The target is a bacterial IstB-like ATP-binding domain-containing protein, and the sequence used here may represent a single domain of it. The site is a largely helical surface, rich in acidic side chains, that also presents arginines, a glutamine and a loop tryptophan.

Target sequence: MSDTAQAAVIQEHCKELKLAAVVRDYPALCRQARDGGWAYEDLLRELLEAEVTNRRQSTARRLLREAHFPDVKTLEQIDWPALKGVSRPKILEL

Starting nanobody (VHH): QVQLQESGGGLVQPGGSLRLSCAASGTEVSSSYMGWYRQAPGKERELVASISRSGYKRYAESVEGRFTISRDNVKNTLYLQMNSLKPEDTAMYYCRDDYSASWGQGTQVTVSS

Co-folded model of the target and the binder:
């Protein structure tokens, strides 16, 4: 399989599987692996780590965006005596 | 356009230390896969150290334990700390940005008594 055909297949699979970080980074990572004589498992690990890191960062941005919109009065409207066994500091740590 | 400028090379005695710098522009070292390569006269270029986007570091067996790759995101600079230098470390050292496949001009390291 030619290098161009292989790249097209990799890109198509990454698109279908939603592997945005893998498709972004695999040319650079493959270069490092070739030049560094990596075991195949090392390359696989780095590619997976790139995707995991990317998704973790995307999730954190979404949760932070959603969290900074909670209305302060919503927390004040909570009936604290009715929440027996639930620590207020534990809730606020979220 | 990516530009890479190495500095910090020189002449040093065996057992000595040097710190190489690679000032980058047109790319962000914190968001790239970067590496240091070296080429001795009559030899092929070889990878010495690399750092991944997430900060994972790898070293050639011949330098592991003696060399440390690092980066400073504020200064946008890649470093190679070279300790316990040996005559076989004598080479031209190059910085590379693997995203753009760009090379620096190189800095000479010579280890001689």
């Amino acid at each position: 399989m030619s290098d161009t055909a292989q790249a097209a297949v990799i890109q198509e699979h990454c698109k279908e599987l939603k592997l945005a970080a893998v498709v972004r980074d695999y040319p650079a990572l493959c270069r490092q692996a070739r030049d560094g004589g990596w075991a195949y498992e090392d390359l696989l690990r780095e590619l997976l780590e790139a995707e995991v890191t990317n998704r973790r960062q995307s999730t954190a941005r979404r949760l932070l965006r959603e969290a900074h919109f909670p209305d302060v009065k919503t927390l004040e409207q909570i009936d604290w005596p009715a929440l027996k066994g639930v620590s207020r500091p534990k809730i606020l740590e979220l | 356009q990516v530009q890479l400028q190495e500095s910090g090379g020189g002449l040093v005695q065996p057992g000595g230390s040097l710190r190489l710098s690679c000032a980058a522009s047109g790319t962000e070292v914190s968001s790239s896969y970067m590496g240091w390569y070296r080429q001795a006269p009559g030899k092929e270029r070889e990878l010495v150290a690399s750092i991944s986007r997430s900060g994972y570091k790898r070293y050639a067996e011949s330098v592991e334990g003696r060399f440390t790759i690092s980066r400073d995101n504020v200064k946008n600079t890649l470093y190679l700390q070279m300790n316990s230098l040996k005559p076989e470390d004598t080479a031209m050292y190059y910085c590379r940005d693997d995203y753009s496949a760009s090379w620096g001009q190189g800095t000479q390291v010579t280890v001689s008594s």

Both chains are numbered sequentially, without an antibody numbering scheme, and all substitutions are in the binder. However plausible they seem, the structures and binding effects described here are computed, not measured. The starting design is the first lead.

## Step 1: I51T

I51T, in CDR2, is predicted to be neutral. Isoleucine only grazes target Q32, and threonine hydrogen-bonds to it through the backbone, to no evident advantage. The starting design remains the current lead.

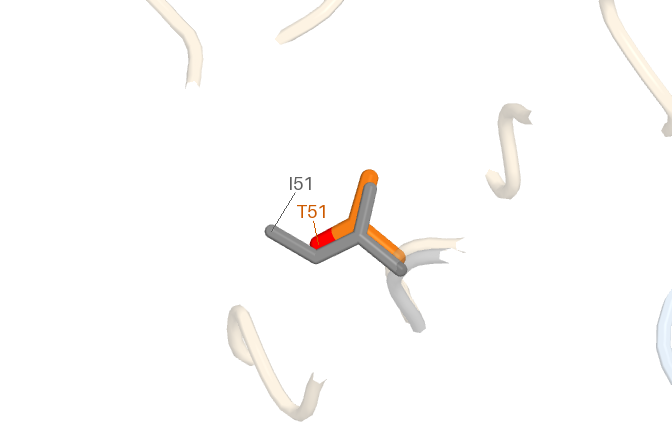
I51T, with no target residue near enough to draw; in close-ups, old side chains are gray, new ones orange and target residues blue. Only one of the repeated predictions is pictured each time, with dashes for its possible hydrogen bonds; the text counts only contacts that most of the models share.

## Step 2: Y33F+Y56F+D98F+A101E

Y33F+Y56F+D98F+A101E is predicted to be strongly deleterious and is discarded. The variant cannot be placed reliably on the target. It loses the hydroxyl of binder Y33, a residue that hydrogen-bonds to target D25, but four simultaneous changes leave the cause open.

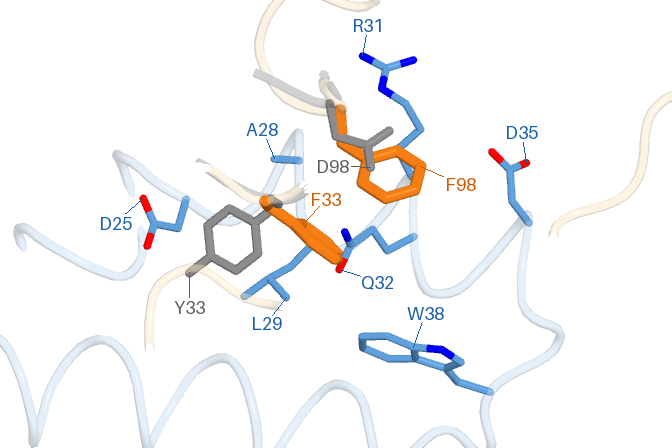
Y33F and D98F, laid onto the earlier pose, near target D25, R31 and Q32.

## Step 3: R96K

The CDR3 substitution R96K is predicted to be neutral and is not kept. Lysine preserves the salt bridge to target D35, suggesting that either cation can serve.

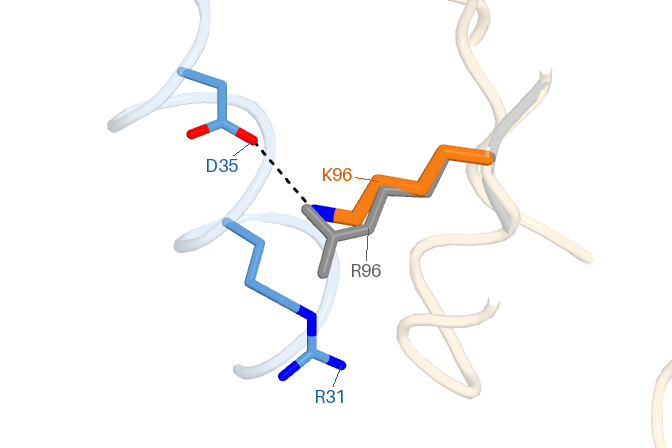
R96K with target R31 and D35, the old binder laid onto the new pose.

## Step 4: D98Y

A neutral effect is predicted for D98Y, leaving the lead unchanged. Tyrosine lies against target A28, R31 and Q32, as aspartate does, and removes a negative charge near target D35. Backbone hydrogen bonds to target R31 appear while two bonds to Q32 disappear, so gains and losses may cancel.

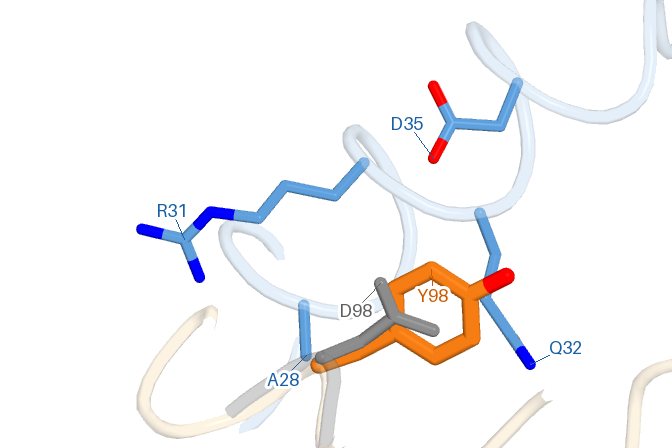
D98Y with target A28, R31, Q32 and D35, the old binder laid onto the new pose.

## Step 5: Y33F+Y56S+D98N+A101W

Y33F+Y56S+D98N+A101W is predicted to be deleterious and is dropped. Its binding mode is uncertain. Position 33 again loses its hydroxyl, and position 56 loses the ring resting on target R45 and E46, though neither change is tested separately here.

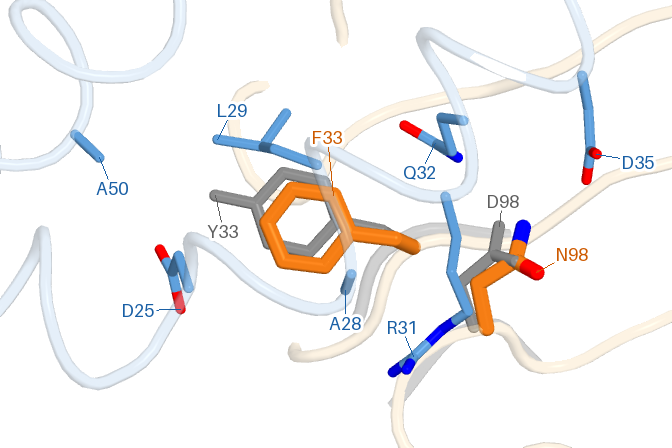
Y33F and D98N near target D25, R31 and Q32.

## Step 6: S50F+S54T+D98E+Y99F

For S50F+S54T+D98E+Y99F, the predicted effect is strongly deleterious, and the lead stands. No dependable complex emerges. Added bulk beside target Q32 and W38 could contribute, as could removing the hydroxyl of binder Y99, a hydrogen-bond partner of target D25.

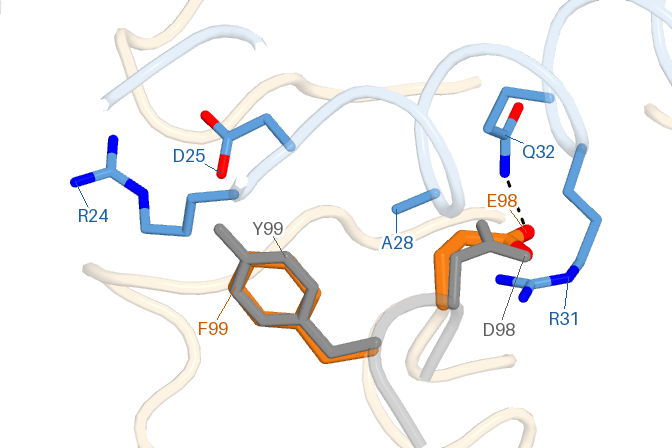
D98E and Y99F near target D25, R31 and Q32.

## Step 7: S52T

S52T is predicted to be beneficial, and the variant becomes the current lead. Serine makes only glancing contact with target Q32 and E46, whereas threonine hydrogen-bonds to E46 and packs against it. The added methyl group probably supplies surface while steadying the hydroxyl beside the carboxylate.

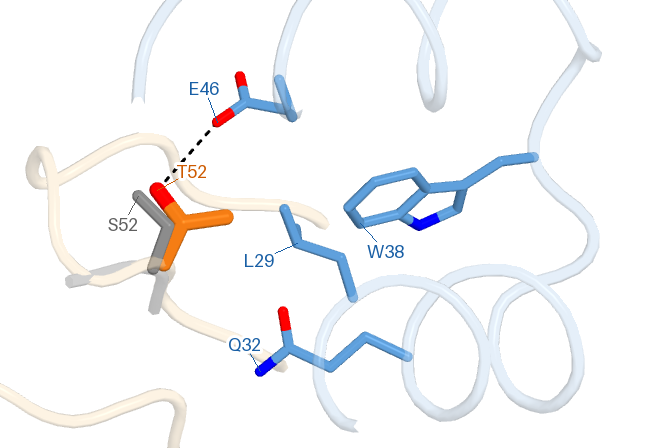
S52T with target L29, Q32, W38 and E46.

## Step 8: E28R

The CDR1 charge reversal E28R is predicted to be neutral and is not retained. Neither side chain maintains contact with the target, which likely explains the tolerance.

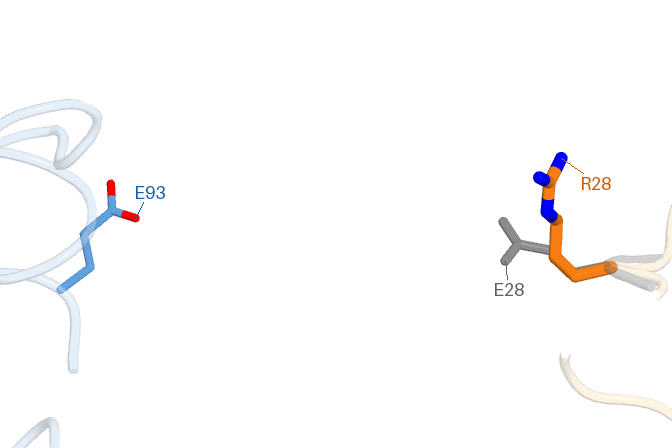
E28R with target E93.

## Step 9: Y33R

Y33R is predicted to be strongly deleterious, so tyrosine stays. No reliable pose is found with arginine. Tyrosine hydrogen-bonds to target D25 and lies across D25, A28, L29 and Q32. Arginine could in principle pair with the aspartate, but apparently cannot replace this combination of flat ring and hydroxyl.

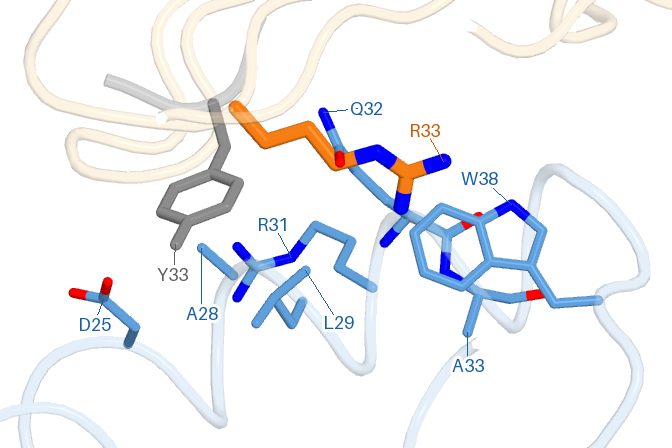
Y33R, laid onto the earlier pose, near target D25, A28, L29 and Q32.

## Step 10: Y33K+R53Y+R96K+D98G

A strongly deleterious effect is predicted for Y33K+R53Y+R96K+D98G, which is set aside. Its placement is unresolved. Replacing binder Y33 with a flexible cation echoes step 9, although glycine also removes the side chain that meets target A28 and Q32.

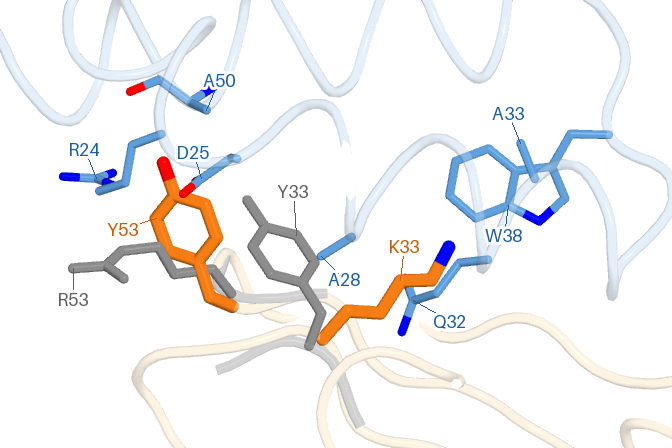
Y33K and R53Y, laid onto the earlier pose, near target R24, D25 and A28.

## Step 11: S50A+S54G+R96Y+D98E

S50A+S54G+R96Y+D98E is predicted to be strongly deleterious and goes no further. The model yields no trustworthy pose. In the current lead, binder S50 and S54 touch the target only lightly and R96 lacks its earlier salt bridge, so the contacts offer no clear explanation.

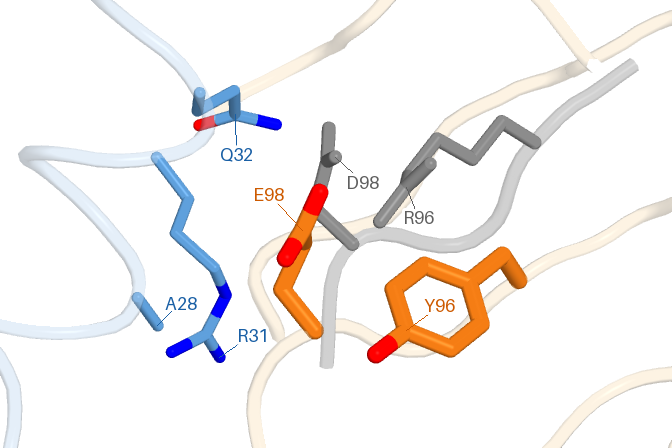
D98E and R96Y near target A28, R31 and Q32.

## Step 12: Y56F

Y56F, in CDR2, is predicted to be beneficial and joins S52T in the current lead. Tyrosine rests on target R45 and E46, while phenylalanine contacts W38, D42 and E46. Without its hydroxyl, the ring may settle more readily against the tryptophan, apparently outweighing the lost salt bridge between binder R58 and target D42.

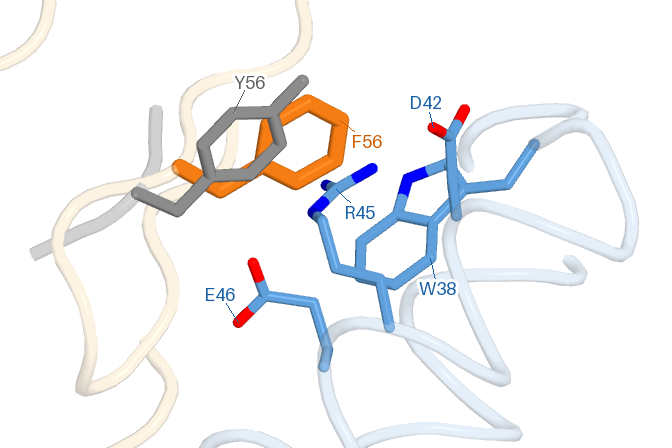
Y56F with target W38, D42, R45 and E46.

## Step 13: I51S+R58L+R96K+Y99R

The combination I51S+R58L+R96K+Y99R is predicted to be strongly deleterious and is not adopted. Leucine gives up the hydrogen bonds from binder R58 to the backbone of target G36 and G37, along with contact with W38. Arginine 99 replaces hydrogen bonds to target R24 and D25 with a positive charge beside R24. Repulsion and lost packing may both contribute.

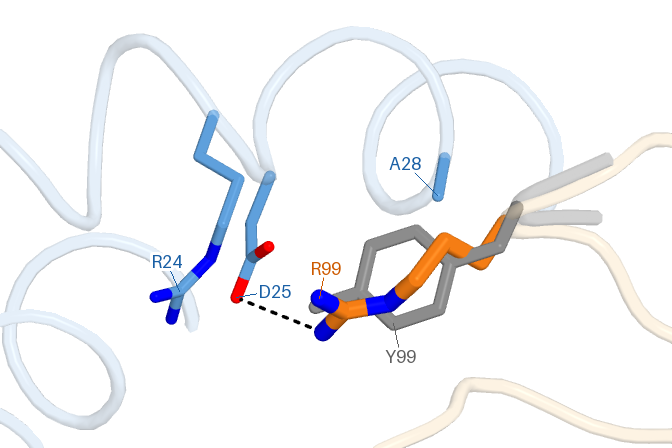
Y99R with target R24, D25 and A28.

## Step 14: I51L+R53E+S54A+D98N

For I51L+R53E+S54A+D98N, the prediction is strongly deleterious, and the current lead is retained. The binding mode is undefined. Alanine cannot reproduce the hydroxyl bond from binder S54 to target E46, nor asparagine the salt bridge from binder D98 to target R31, but their separate costs are unknown.

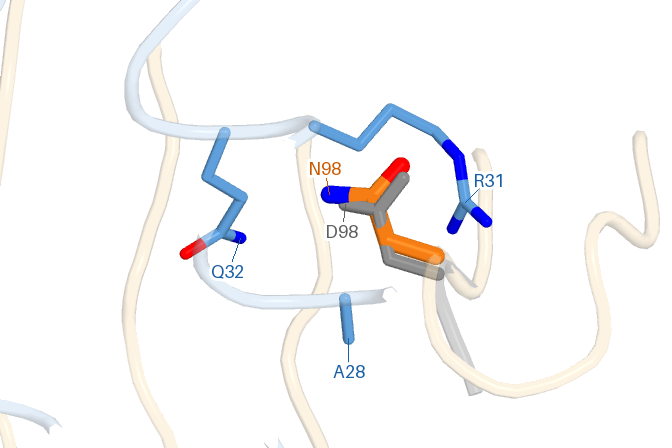
D98N, laid onto the earlier pose, near target A28, R31 and Q32.

## Step 15: D98Y

Applied to the current lead, D98Y is predicted to be deleterious and is not kept. Tyrosine makes the same contacts as in step 4, but the aspartate it replaces now forms a salt bridge with target R31. Losing that pairing may explain the different outcome, although contacts also shift elsewhere, including binder F56 leaving target D42.

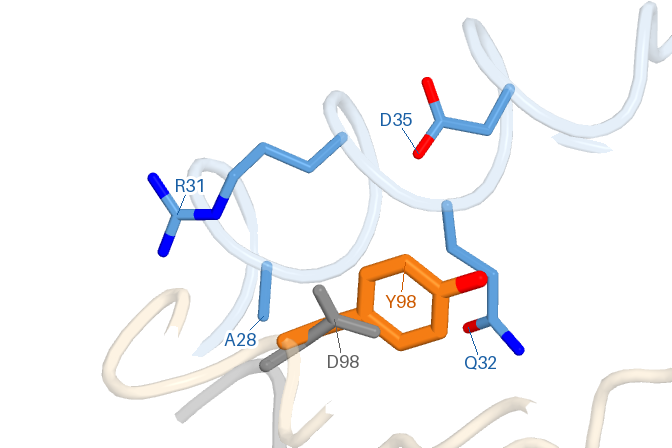
D98Y with target A28, R31, Q32 and D35.

## Step 16: R58K+D98F+Y99T+A101E

R58K+D98F+Y99T+A101E is predicted to be beneficial, and all four substitutions enter the current lead. Binder K58 keeps contact with target W38 but loses arginine's bonds to the loop backbone. Binder F98 covers target A28, R31 and Q32, and T99 trades contacts with target R24 and D25 for a backbone hydrogen bond to R31.

Binder E101 forms a salt bridge with target R31, where alanine had no stable contact, perhaps taking over the role of D98. Binder S50 also gains a hydrogen bond to target Q32, and R96 regains its bridge to target D35. No single substitution can be credited.

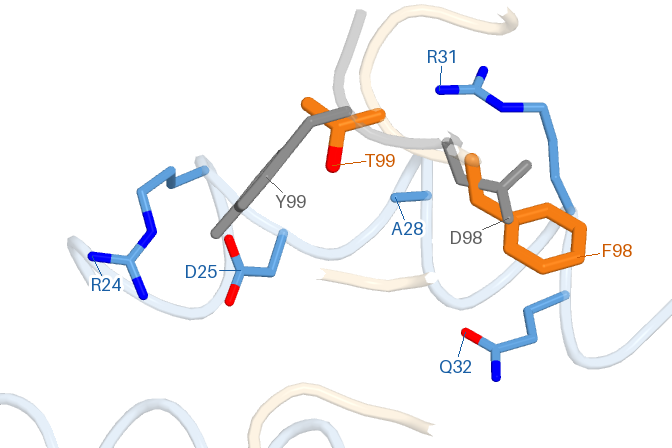
D98F and Y99T with target D25, A28, R31 and Q32.

## Step 17: S54L

A deleterious effect is predicted for S54L, so serine stays. Leucine touches target E49 and T53 but cannot hydrogen-bond to E46 as serine does. A small polar group seems better suited to this acidic patch.

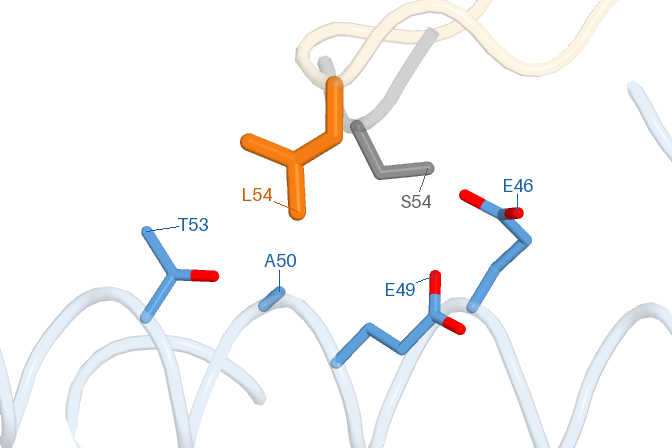
S54L with target E46, E49 and T53.

## Step 18: S50F

On its own, S50F is predicted to be strongly deleterious and is discarded. Phenylalanine contacts target Q32 and W38 but forfeits serine's hydrogen bond to Q32. Binder Y37 also loses packing against target D35, and K58 against W38, suggesting that the ring crowds the interface.

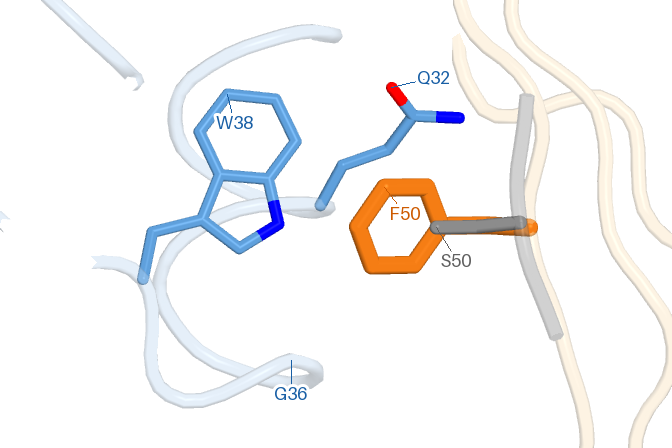
S50F with target Q32, G36 and W38.

## What the predictions favor

The best design is that of step 16, carrying S52T+Y56F+R58K+D98F+Y99T+A101E. It is predicted to be a large improvement on the start, with a confidently modelled interface.

Final sequence: QVQLQESGGGLVQPGGSLRLSCAASGTEVSSSYMGWYRQAPGKERELVASITRSGFKKYAESVEGRFTISRDNVKNTLYLQMNSLKPEDTAMYYCRDFTSESWGQGTQVTVSS

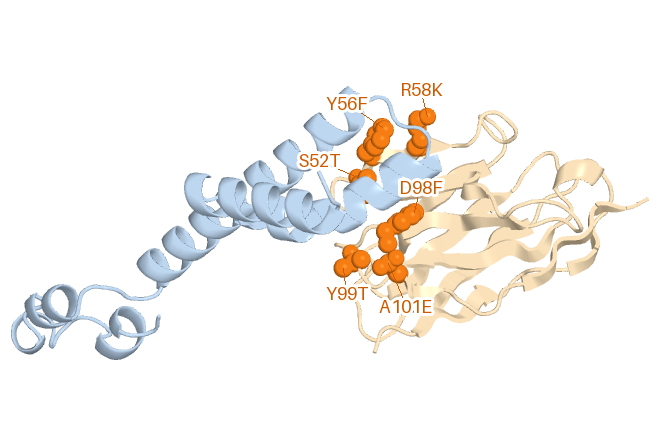
The final complex, with the target pale blue, the binder pale orange and side chains differing from the start as orange spheres.

The predictions favor tyrosine at binder position 33, spanning target D25, A28 and L29. In CDR2 they favor small hydroxyl-bearing residues, with S50 bonding to target Q32 and T52 and S54 to target E46, alongside a nonpolar ring at 56 against target W38. Framework Y37 and L47 and a cation at 96 meet target D35. Target R31 appears to want an acidic partner, supplied by binder D98 or by E101 when phenylalanine occupies 98.

The predictions argue against replacing binder Y33, placing large hydrophobic residues at 50 or 54, and, more tentatively, removing the salt bridge to target R31 without supplying another.